Side-chain swaps in a nanobody against holo-[acyl-carrier-protein] synthase

The target, holo-[acyl-carrier-protein] synthase from Nitrososphaerota: MKLLIGIDLQDLKKFRRAVNRSGDRFLKRIFTEREISYCYRFKDPIPHLAARFSAKEAFAKALKPVLEGRVFEWREIEVVSRGGKPVFNFSKRVMDALEKLGISDVELSLSHSGDYAVAVVLVSKC

The starting nanobody, numbered sequentially like the target: QVQLVESGGGVVQTGDSLMLSCTVSGHTLDLLAGGWFRQTPRKQREFVAAIQLPIGRTIYGNSVKGRFTVSRDNAKNMVYLRMNSLKPEDTAVYFCAVSTGGGIGLDEPSLYDYWGQGTQVTVSS

A model of the two together, with the target as the first chain:
Amino acid sequence: MKLLIGIDLQDLKKFRRAVNRSGDRFLKRIFTEREISYCYRFKDPIPHLAARFSAKEAFAKALKPVLEGRVFEWREIEVVSRGGKPVFNFSKRVMDALEKLGISDVELSLSHSGDYAVAVVLVSKC
Amino acid sequence: QVQLVESGGGVVQTGDSLMLSCTVSGHTLDLLAGGWFRQTPRKQREFVAAIQLPIGRTIYGNSVKGRFTVSRDNAKNMVYLRMNSLKPEDTAVYFCAVSTGGGIGLDEPSLYDYWGQGTQVTVSS
Repeated sequence: MKLLIGIDLQDLKKFRRAVNRSGDRFLKRIFTEREISYCYRFKDPIPHLAARFSAKEAFAKALKPVLEGRVFEWREIEVVSRGGKPVFNFSKRVMDALEKLGISDVELSLSHSGDYAVAVVLVSKC
Repeated sequence: QVQLVESGGGVVQTGDSLMLSCTVSGHTLDLLAGGWFRQTPRKQREFVAAIQLPIGRTIYGNSVKGRFTVSRDNAKNMVYLRMNSLKPEDTAVYFCAVSTGGGIGLDEPSLYDYWGQGTQVTVSS
């Protein structure tokens, strides 16, 4: 068993400016409708959106050594809440690729505080 | 109808600097990633550099890291590549590419939806 790790940090002020500048079309290219709907239930959706984007980036970083030329769209790396815990919900295409790459587990933790959001992704490869 | 036009190529000497520009025209303004690739005769296309929204994160090919800088100007809808400390090994046709959606795999050609025709850079010893 081999462990791969990815970490990503997002500056919330910078992320907010990017979202405000680019608007709704930008959000829909990165996030699923479910992710957007969930985040906008909060008074300030930016930390929650930034944390979910951080999760997608951390996933990319963890897999970089083993992707073998594969590409995925941001929306295929969905973050959902199950029992109050954020977890990935991958597209079938991503799930199939992970199986072919021998990846058995993907764990996610994310948080935000002050001016930052952070995500850590741990990947087990057989 | 998105079109990409590279400019700024030419013949320079070893150690020189050069800036390539990529003008993106057409209907779409939602370009989440912009990248540069290069092609030498008899070799496969090589990833050079890319920049991706939302925050403008950059990545570089190992052979150019520390010497090249990718950037963009959203107001002018342009992507740039500043090339410093040029070497004969940098001689290639340089292609600009953009991805409307971005994603994972910025160093992979298949992420990019639109491509320019390329501009020649030749570095003399």

Every structure here, and every verdict on whether binding rises, falls or holds, is computed rather than measured.

Would P54R with I55L hurt how this binder sticks to the target? Yes, the pair is predicted to hurt badly. In the binder's CDR2, P54 rests against target F26, I30 and F53, while I55 touches target K14 and makes a backbone hydrogen bond with it. The candidate has no reliable pose. A long, charged arginine may suit that hydrophobic patch poorly, though I55L could share the blame. The starting design remains the incumbent.

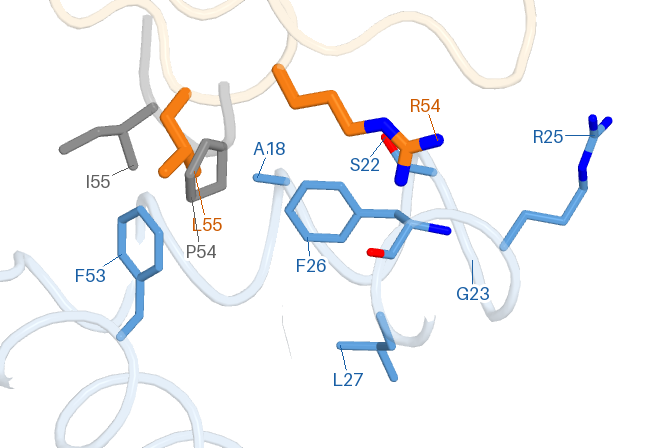
P54R and I55L overlaid on the earlier pose near target S22, F26 and F53, with old side chains gray, new ones orange and target residues blue. Here and below, any dashes link polar atoms that lie close in one sampled model; some don't hold up in repeat predictions, and the text doesn't count them.

Would the variant with L32D and T100Q hurt the binder's grip? Yes, it is expected to weaken binding. L32 in CDR1 lies against target F26 and R29; aspartate forms a salt bridge with R29 but gives up that nonpolar contact. CDR3 position 100 only grazes R29 as either threonine or glutamine. The new charge pair may not repay the lost packing, and neither swap is kept.

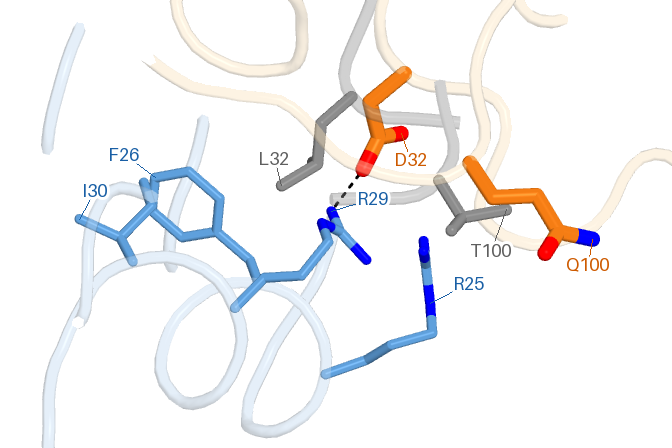
L32D and T100Q beside target R25, F26 and R29.

Does the variant with L32N, L53Y and I104Y hold on more tightly? Seemingly not; its predicted grip loosens sharply, and no pose can be trusted. In the incumbent, binder L32 touches target F26 and R29, and binder L53 brushes F26. I104 in CDR3 nestles among target F59, A60, W74 and I77, with a backbone hydrogen bond to F72. Tyrosine may be too large there, but the three swaps cannot be separated.

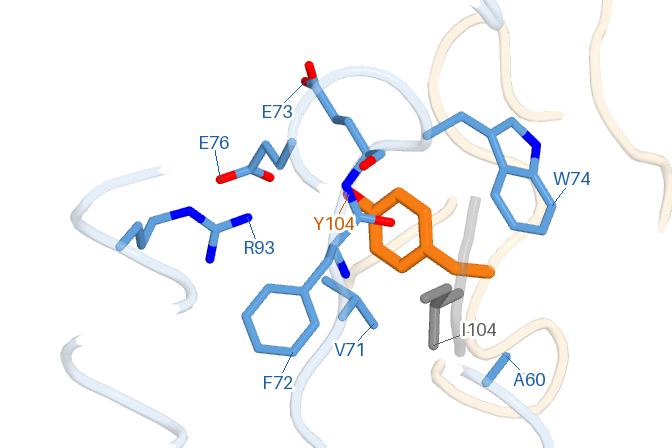
I104Y overlaid on the earlier pose near target A60, F72 and W74.

Does L53F alone leave the binder's affinity intact? No, predicted affinity drops. The CDR2 leucine only skims target F26, and phenylalanine finds no lasting contact at all. An aromatic neighbour evidently does not guarantee ring stacking, although so small a change in contacts hardly explains the loss.

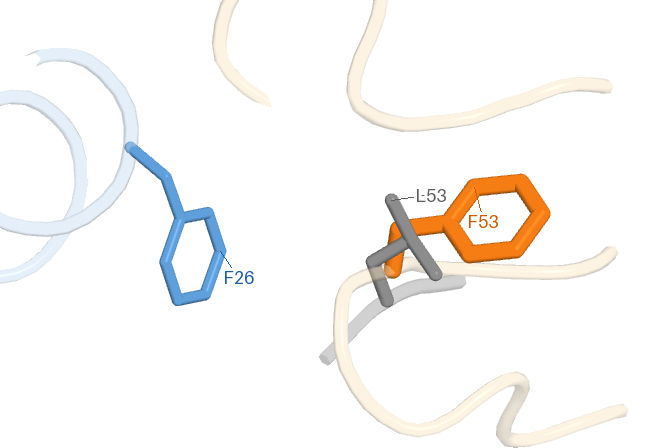
L53F beside target F26.

Would T100E, G102D and S110F together hurt binding? Yes, they are predicted to hurt severely. All three CDR3 positions begin with only glancing contact: T100 with target R29, G102 with F72, E73 and W74, and S110 with G69 and V71. The candidate cannot be placed with confidence. An aspartate near target E73 could be repelled, which is one possible cause among several.

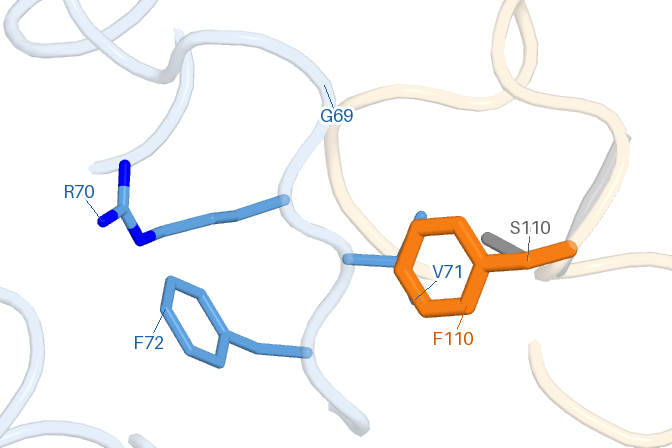
S110F overlaid on the earlier pose near target G69, R70, V71 and F72.

Would the variant with P54W, T100A and G105Y hurt the binder's grip? Yes, the model says it would weaken binding. Binder W54 reaches target F15, A18 and V19 and keeps I30, but leaves F26 and F53. A100 makes a backbone hydrogen bond with target R29, and Y105 covers target A60, K64, L67 and V71, where glycine scarcely touched the surface.

Elsewhere, binder Q52 trades target W74 for a hydrogen bond to E57, binder I104 loses target F59, and binder L111 loses target V71. The large rings may win their contacts by displacing better ones. The starting design stays the incumbent.

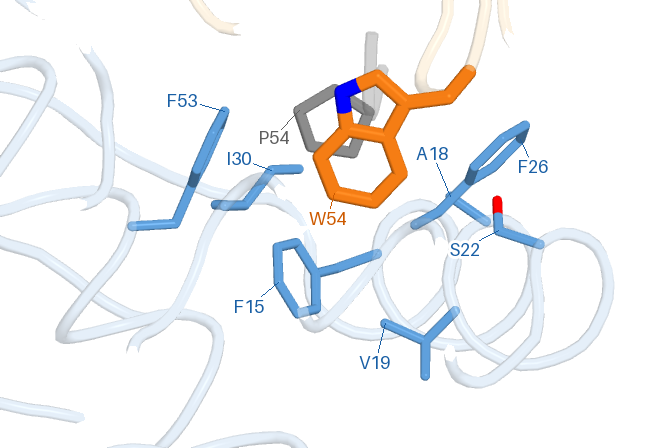
P54W among target F15, A18, V19, F26 and I30.

Does the variant with D30Q, P54T and I104W hold on more tightly? Seemingly not; its computed grip is far looser, with no dependable pose. Glutamine removes the charge that pairs binder D30, in CDR1, with target R25. Threonine brings a hydroxyl to the patch around target F26, and tryptophan may overfill the hollow occupied by binder I104. Any of these could matter.

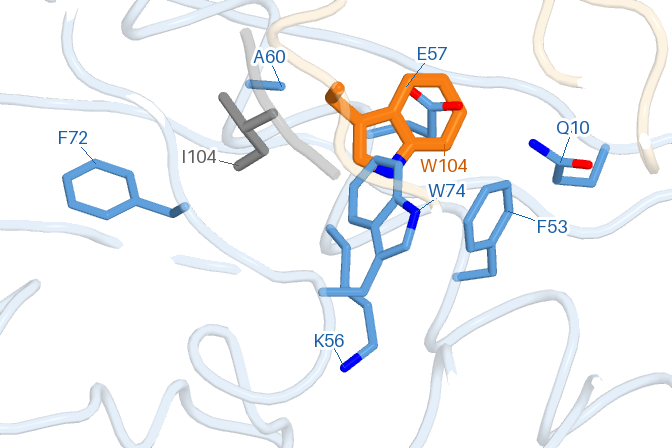
I104W overlaid on the earlier pose near target A60, F72 and W74.

Do I104N and D107G leave affinity intact? No, predicted affinity falls steeply, and the binding mode becomes uncertain. Asparagine is close to isoleucine in size, but its amide is a poor match for the hydrophobic surroundings of target F59, W74 and I77. Glycine removes the salt bridge from binder D107 to target K64. CDR3 plausibly loses both a nonpolar and a charged hold.

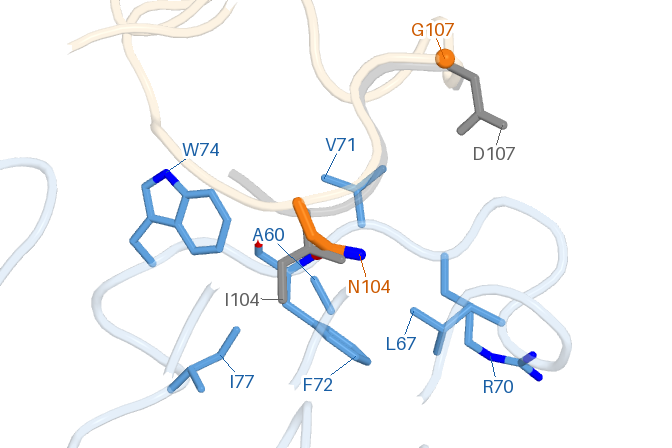
I104N and D107G near target A60, L67, F72, W74 and I77.

Would E108S hurt how the binder sticks? No, it likely has no real effect. E108 in CDR3 leans on target G69 and V71 without forming a salt bridge. Serine stays against G69 and hydrogen-bonds to its backbone, while binder S110 takes up contact with V71. The charge seems dispensable, but with no gain the incumbent keeps E108.

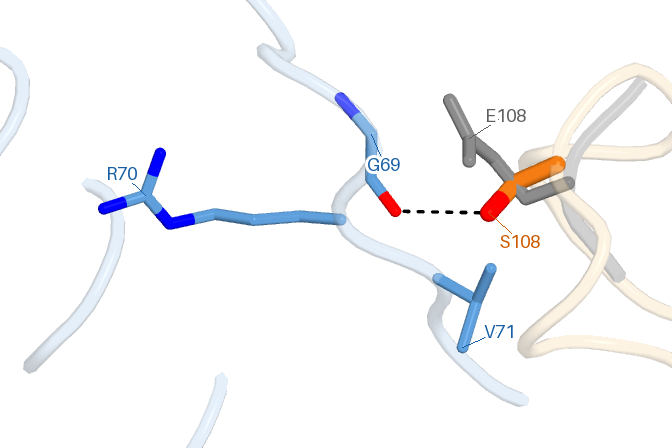
E108S beside target G69, R70 and V71.

Would the variant with D30N and G105Y hurt the binder's grip? Yes, it is expected to weaken binding greatly, and no convincing pose emerges. Asparagine keeps the shape of binder D30 but cannot form its salt bridge with target R25. Tyrosine adds bulk where binder G105 just brushes target R70 and V71. An earlier candidate kept its pose with Y105, which casts suspicion on the lost charge without proving the case.

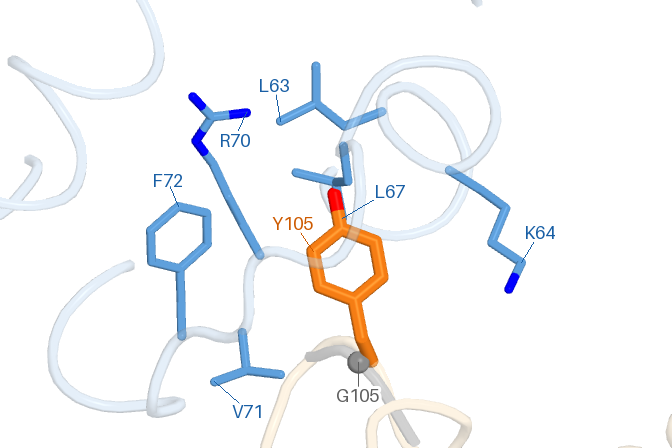
G105Y overlaid on the earlier pose near target K64, L67 and V71.

Does the variant with P54I, T100N and S110R hold on more tightly? Seemingly yes, its predicted grip improves. Binder I54 sits against target S22 and F26, N100 makes a backbone hydrogen bond with target R29, and R110 lies on target V71, presumably through its nonpolar stem. Binder I55 gains target F26 as binder L32 leaves it, and loses its bond to target K14. Binder Q52 exchanges target W74 for a hydrogen bond to E57.

The R29 and E57 bonds also appeared in the weaker P54W candidate, so they alone do not ensure a gain. No single swap can take the credit, and all three enter the new incumbent.

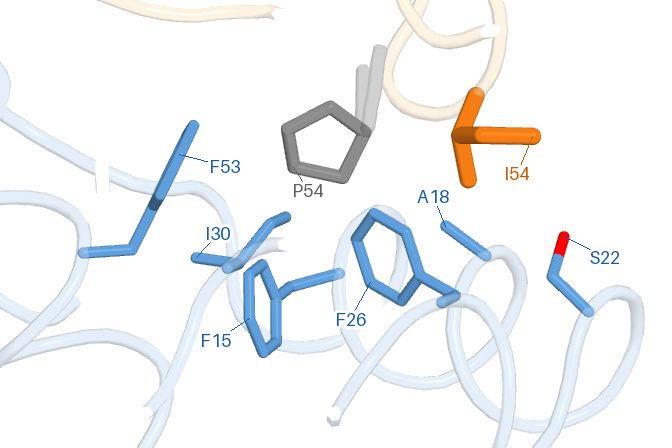
P54I near target S22, F26, I30 and F53.

Do G101Q and L111R leave affinity unchanged? No, predicted affinity actually increases. Binder G101 hardly met target R29, whereas glutamine reaches target E73. Arginine preserves the leucine's contact with target V71 and adds a hydrogen bond to the F72 backbone and a salt bridge with E73. A long stem with a charged tip seems well matched to this partly greasy, partly acidic loop. Both CDR3 swaps are carried forward, their separate shares unknown.

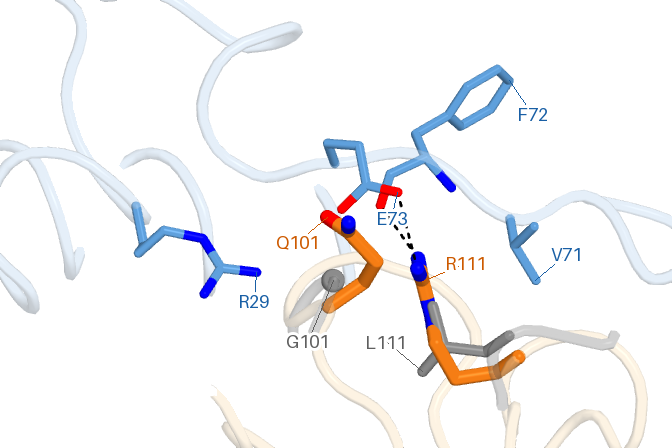
G101Q and L111R near target R29, V71, F72 and E73.

Would E108F hurt how the binder sticks? Yes, it is predicted to hurt. Phenylalanine touches target G69 and V71 just as glutamate does, so the contacts do not explain the decline. Since serine was tolerated earlier, the position may simply prefer a polar side chain to a large hydrophobic ring. E108 stays.

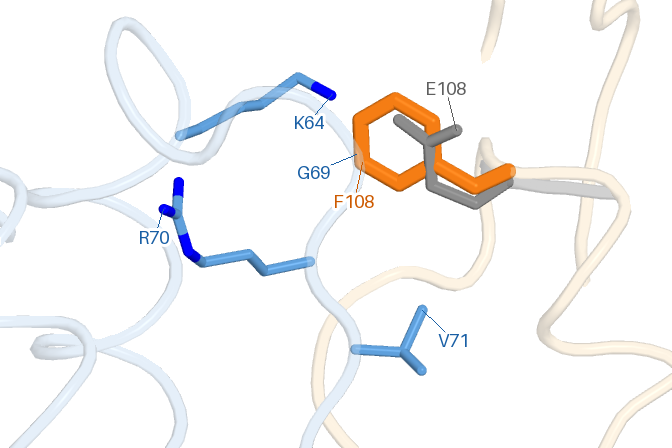
E108F beside target G69, R70 and V71.

Would the G102A variant hurt the binder's grip? No, it should improve it. The CDR3 glycine only brushes target F72, E73 and W74, but with alanine the backbone hydrogen-bonds to the backbone of W74. Binder Q52 also gains a hydrogen bond to W74, and binder I104 reaches target L67. Alanine restricts backbone motion, so it may steady the loop in a shape that fits. This candidate becomes the incumbent.

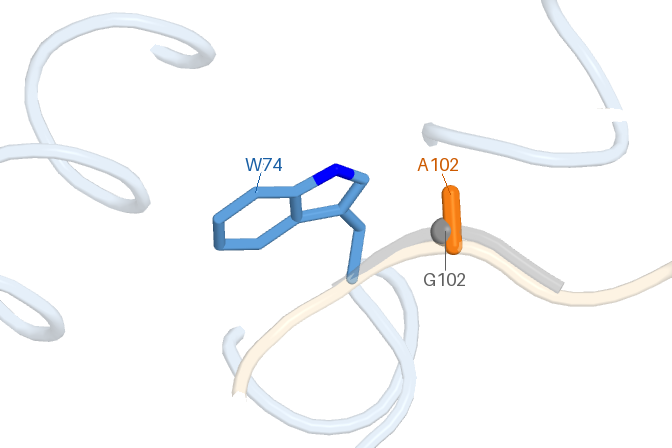
G102A beside target W74.

Does the variant with A102G and I104A hold on more tightly? Seemingly not; its modelled grip loosens drastically and the binder shifts. Position 102 loses its bond to target W74 and drifts toward Y40, K43 and P45. Binder A104 leaves the hydrophobic hollow and makes a backbone bond with target F42, while binder Q52 and Q101 lose target W74 and E73, respectively. Earlier incumbents held their place with G102, so shrinking I104 is the likelier cause of the move.

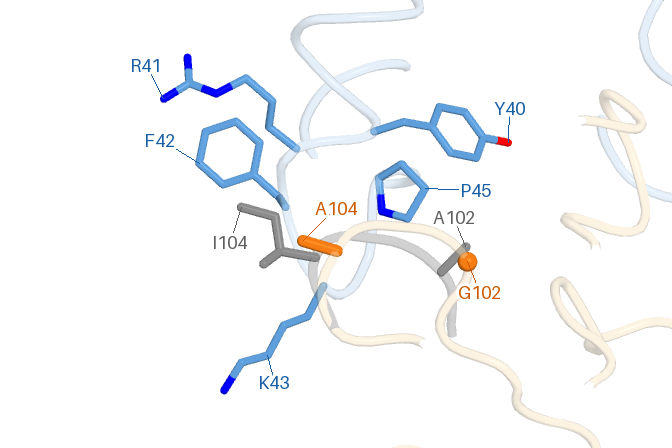
A102G and I104A near target Y40, F42, K43 and P45, with the old binder overlaid on the new pose.

Do I54V and G103L leave affinity intact? No, predicted affinity plunges, and no credible pose remains. Valine shortens the binder side chain that rests on target F26. Leucine adds bulk where binder G103 passes lightly over target F72, E73 and W74. Crowding between CDR3's backbone bonds to F72 and W74 looks the greater disturbance, though neither swap is tried alone.

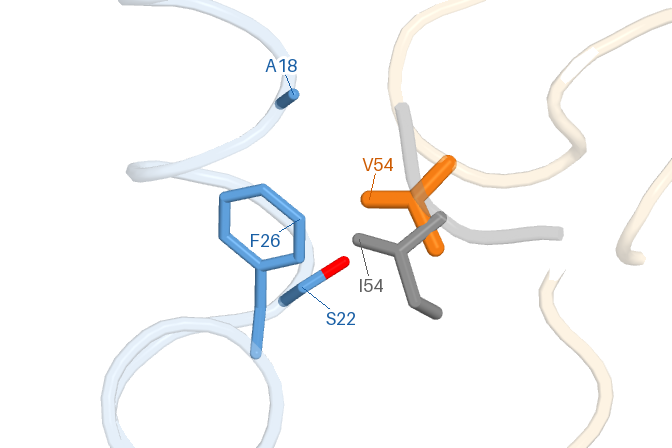
I54V near target A18, S22 and F26.

Would G103P with E108L hurt binding? Yes, the pair is predicted to hurt heavily, leaving the pose unresolved. Proline locks the backbone where binder G103 skirts target F72, E73 and W74, and leucine replaces the polar E108 beside target G69 and V71. The loop may need glycine's small size or flexibility, but a hydrophobic residue at 108 has already done harm by itself.

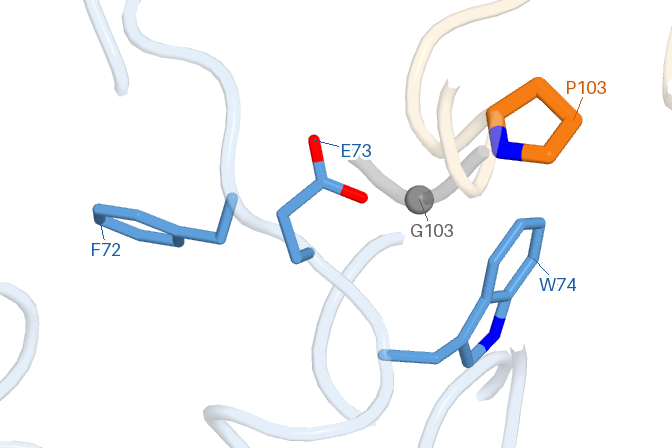
G103P near target F72, E73 and W74.

Would the I104G variant hurt the binder's grip? Yes, it is expected to weaken binding dramatically. The incumbent's I104 fills the space among target F59, A60, L67, F72 and I77 and bonds to the F72 backbone. With glycine, the binder has no trustworthy pose. Glycine could still make that backbone bond in principle, so this lone swap suggests that the side chain anchors the loop.

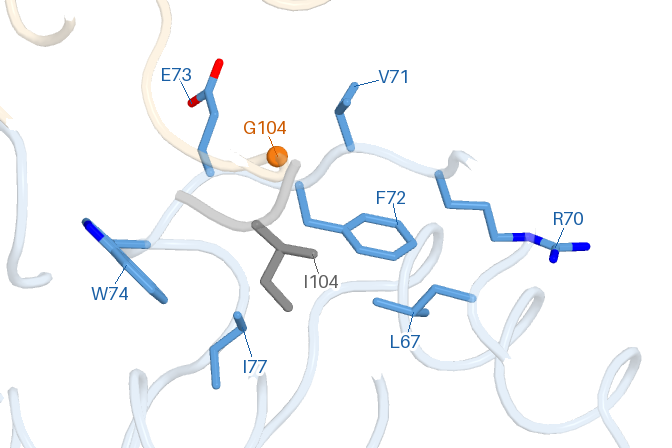
I104G overlaid on the earlier pose near target L67, F72, W74 and I77.

The best design is the incumbent carrying P54I, T100N, G101Q, G102A, S110R and L111R. It is predicted to bind far better than the start, with a confidently modelled interface.

Its sequence: QVQLVESGGGVVQTGDSLMLSCTVSGHTLDLLAGGWFRQTPRKQREFVAAIQLIIGRTIYGNSVKGRFTVSRDNAKNMVYLRMNSLKPEDTAVYFCAVSNQAGIGLDEPRRYDYWGQGTQVTVSS

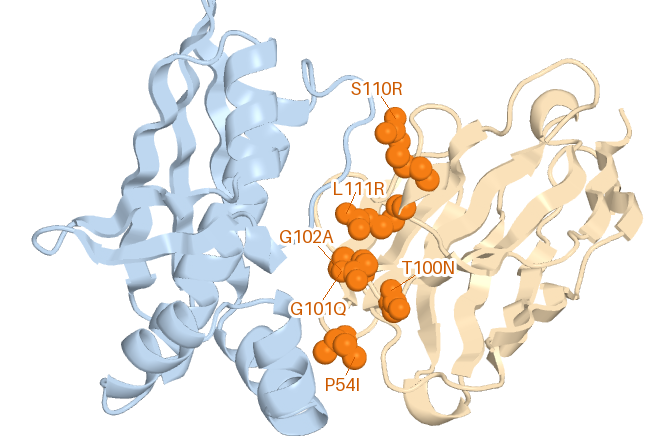
The whole final complex, with the target pale blue, the binder pale orange and side chains that differ from the start as orange spheres.

The predictions favor a CDR3 anchored by isoleucine at binder position 104, in the hollow formed by target F59, A60, L67, F72 and I77. Around it, they favor alanine at 102 for backbone pairing with target W74, and probably glycine at 103. Long polar side chains suit the neighbouring target loop, with binder Q101 on E73 and arginines 110 and 111 on V71. Binder N100 adds a backbone bond with target R29.

Outside CDR3, the modelled interface uses medium hydrophobic side chains, with binder I54 and I55 on target F26 and binder L32 on target R29. Polar partners complete it: binder D30 pairs with target R25 and R29, binder R57 with target D8 and E57, and binder Q52 with target E57 and W74. Back in CDR3, D107 pairs with target K64. These pairings are retained but never tested singly.

The clearest things to avoid, on these predictions, are removing the side chain at 104 and placing phenylalanine at 53 or 108. Combined swaps also warn against making 104 smaller, polar or aromatic, replacing G103, neutralizing D30 or D107, making 32 polar, and putting bulky residues at 54 or 105.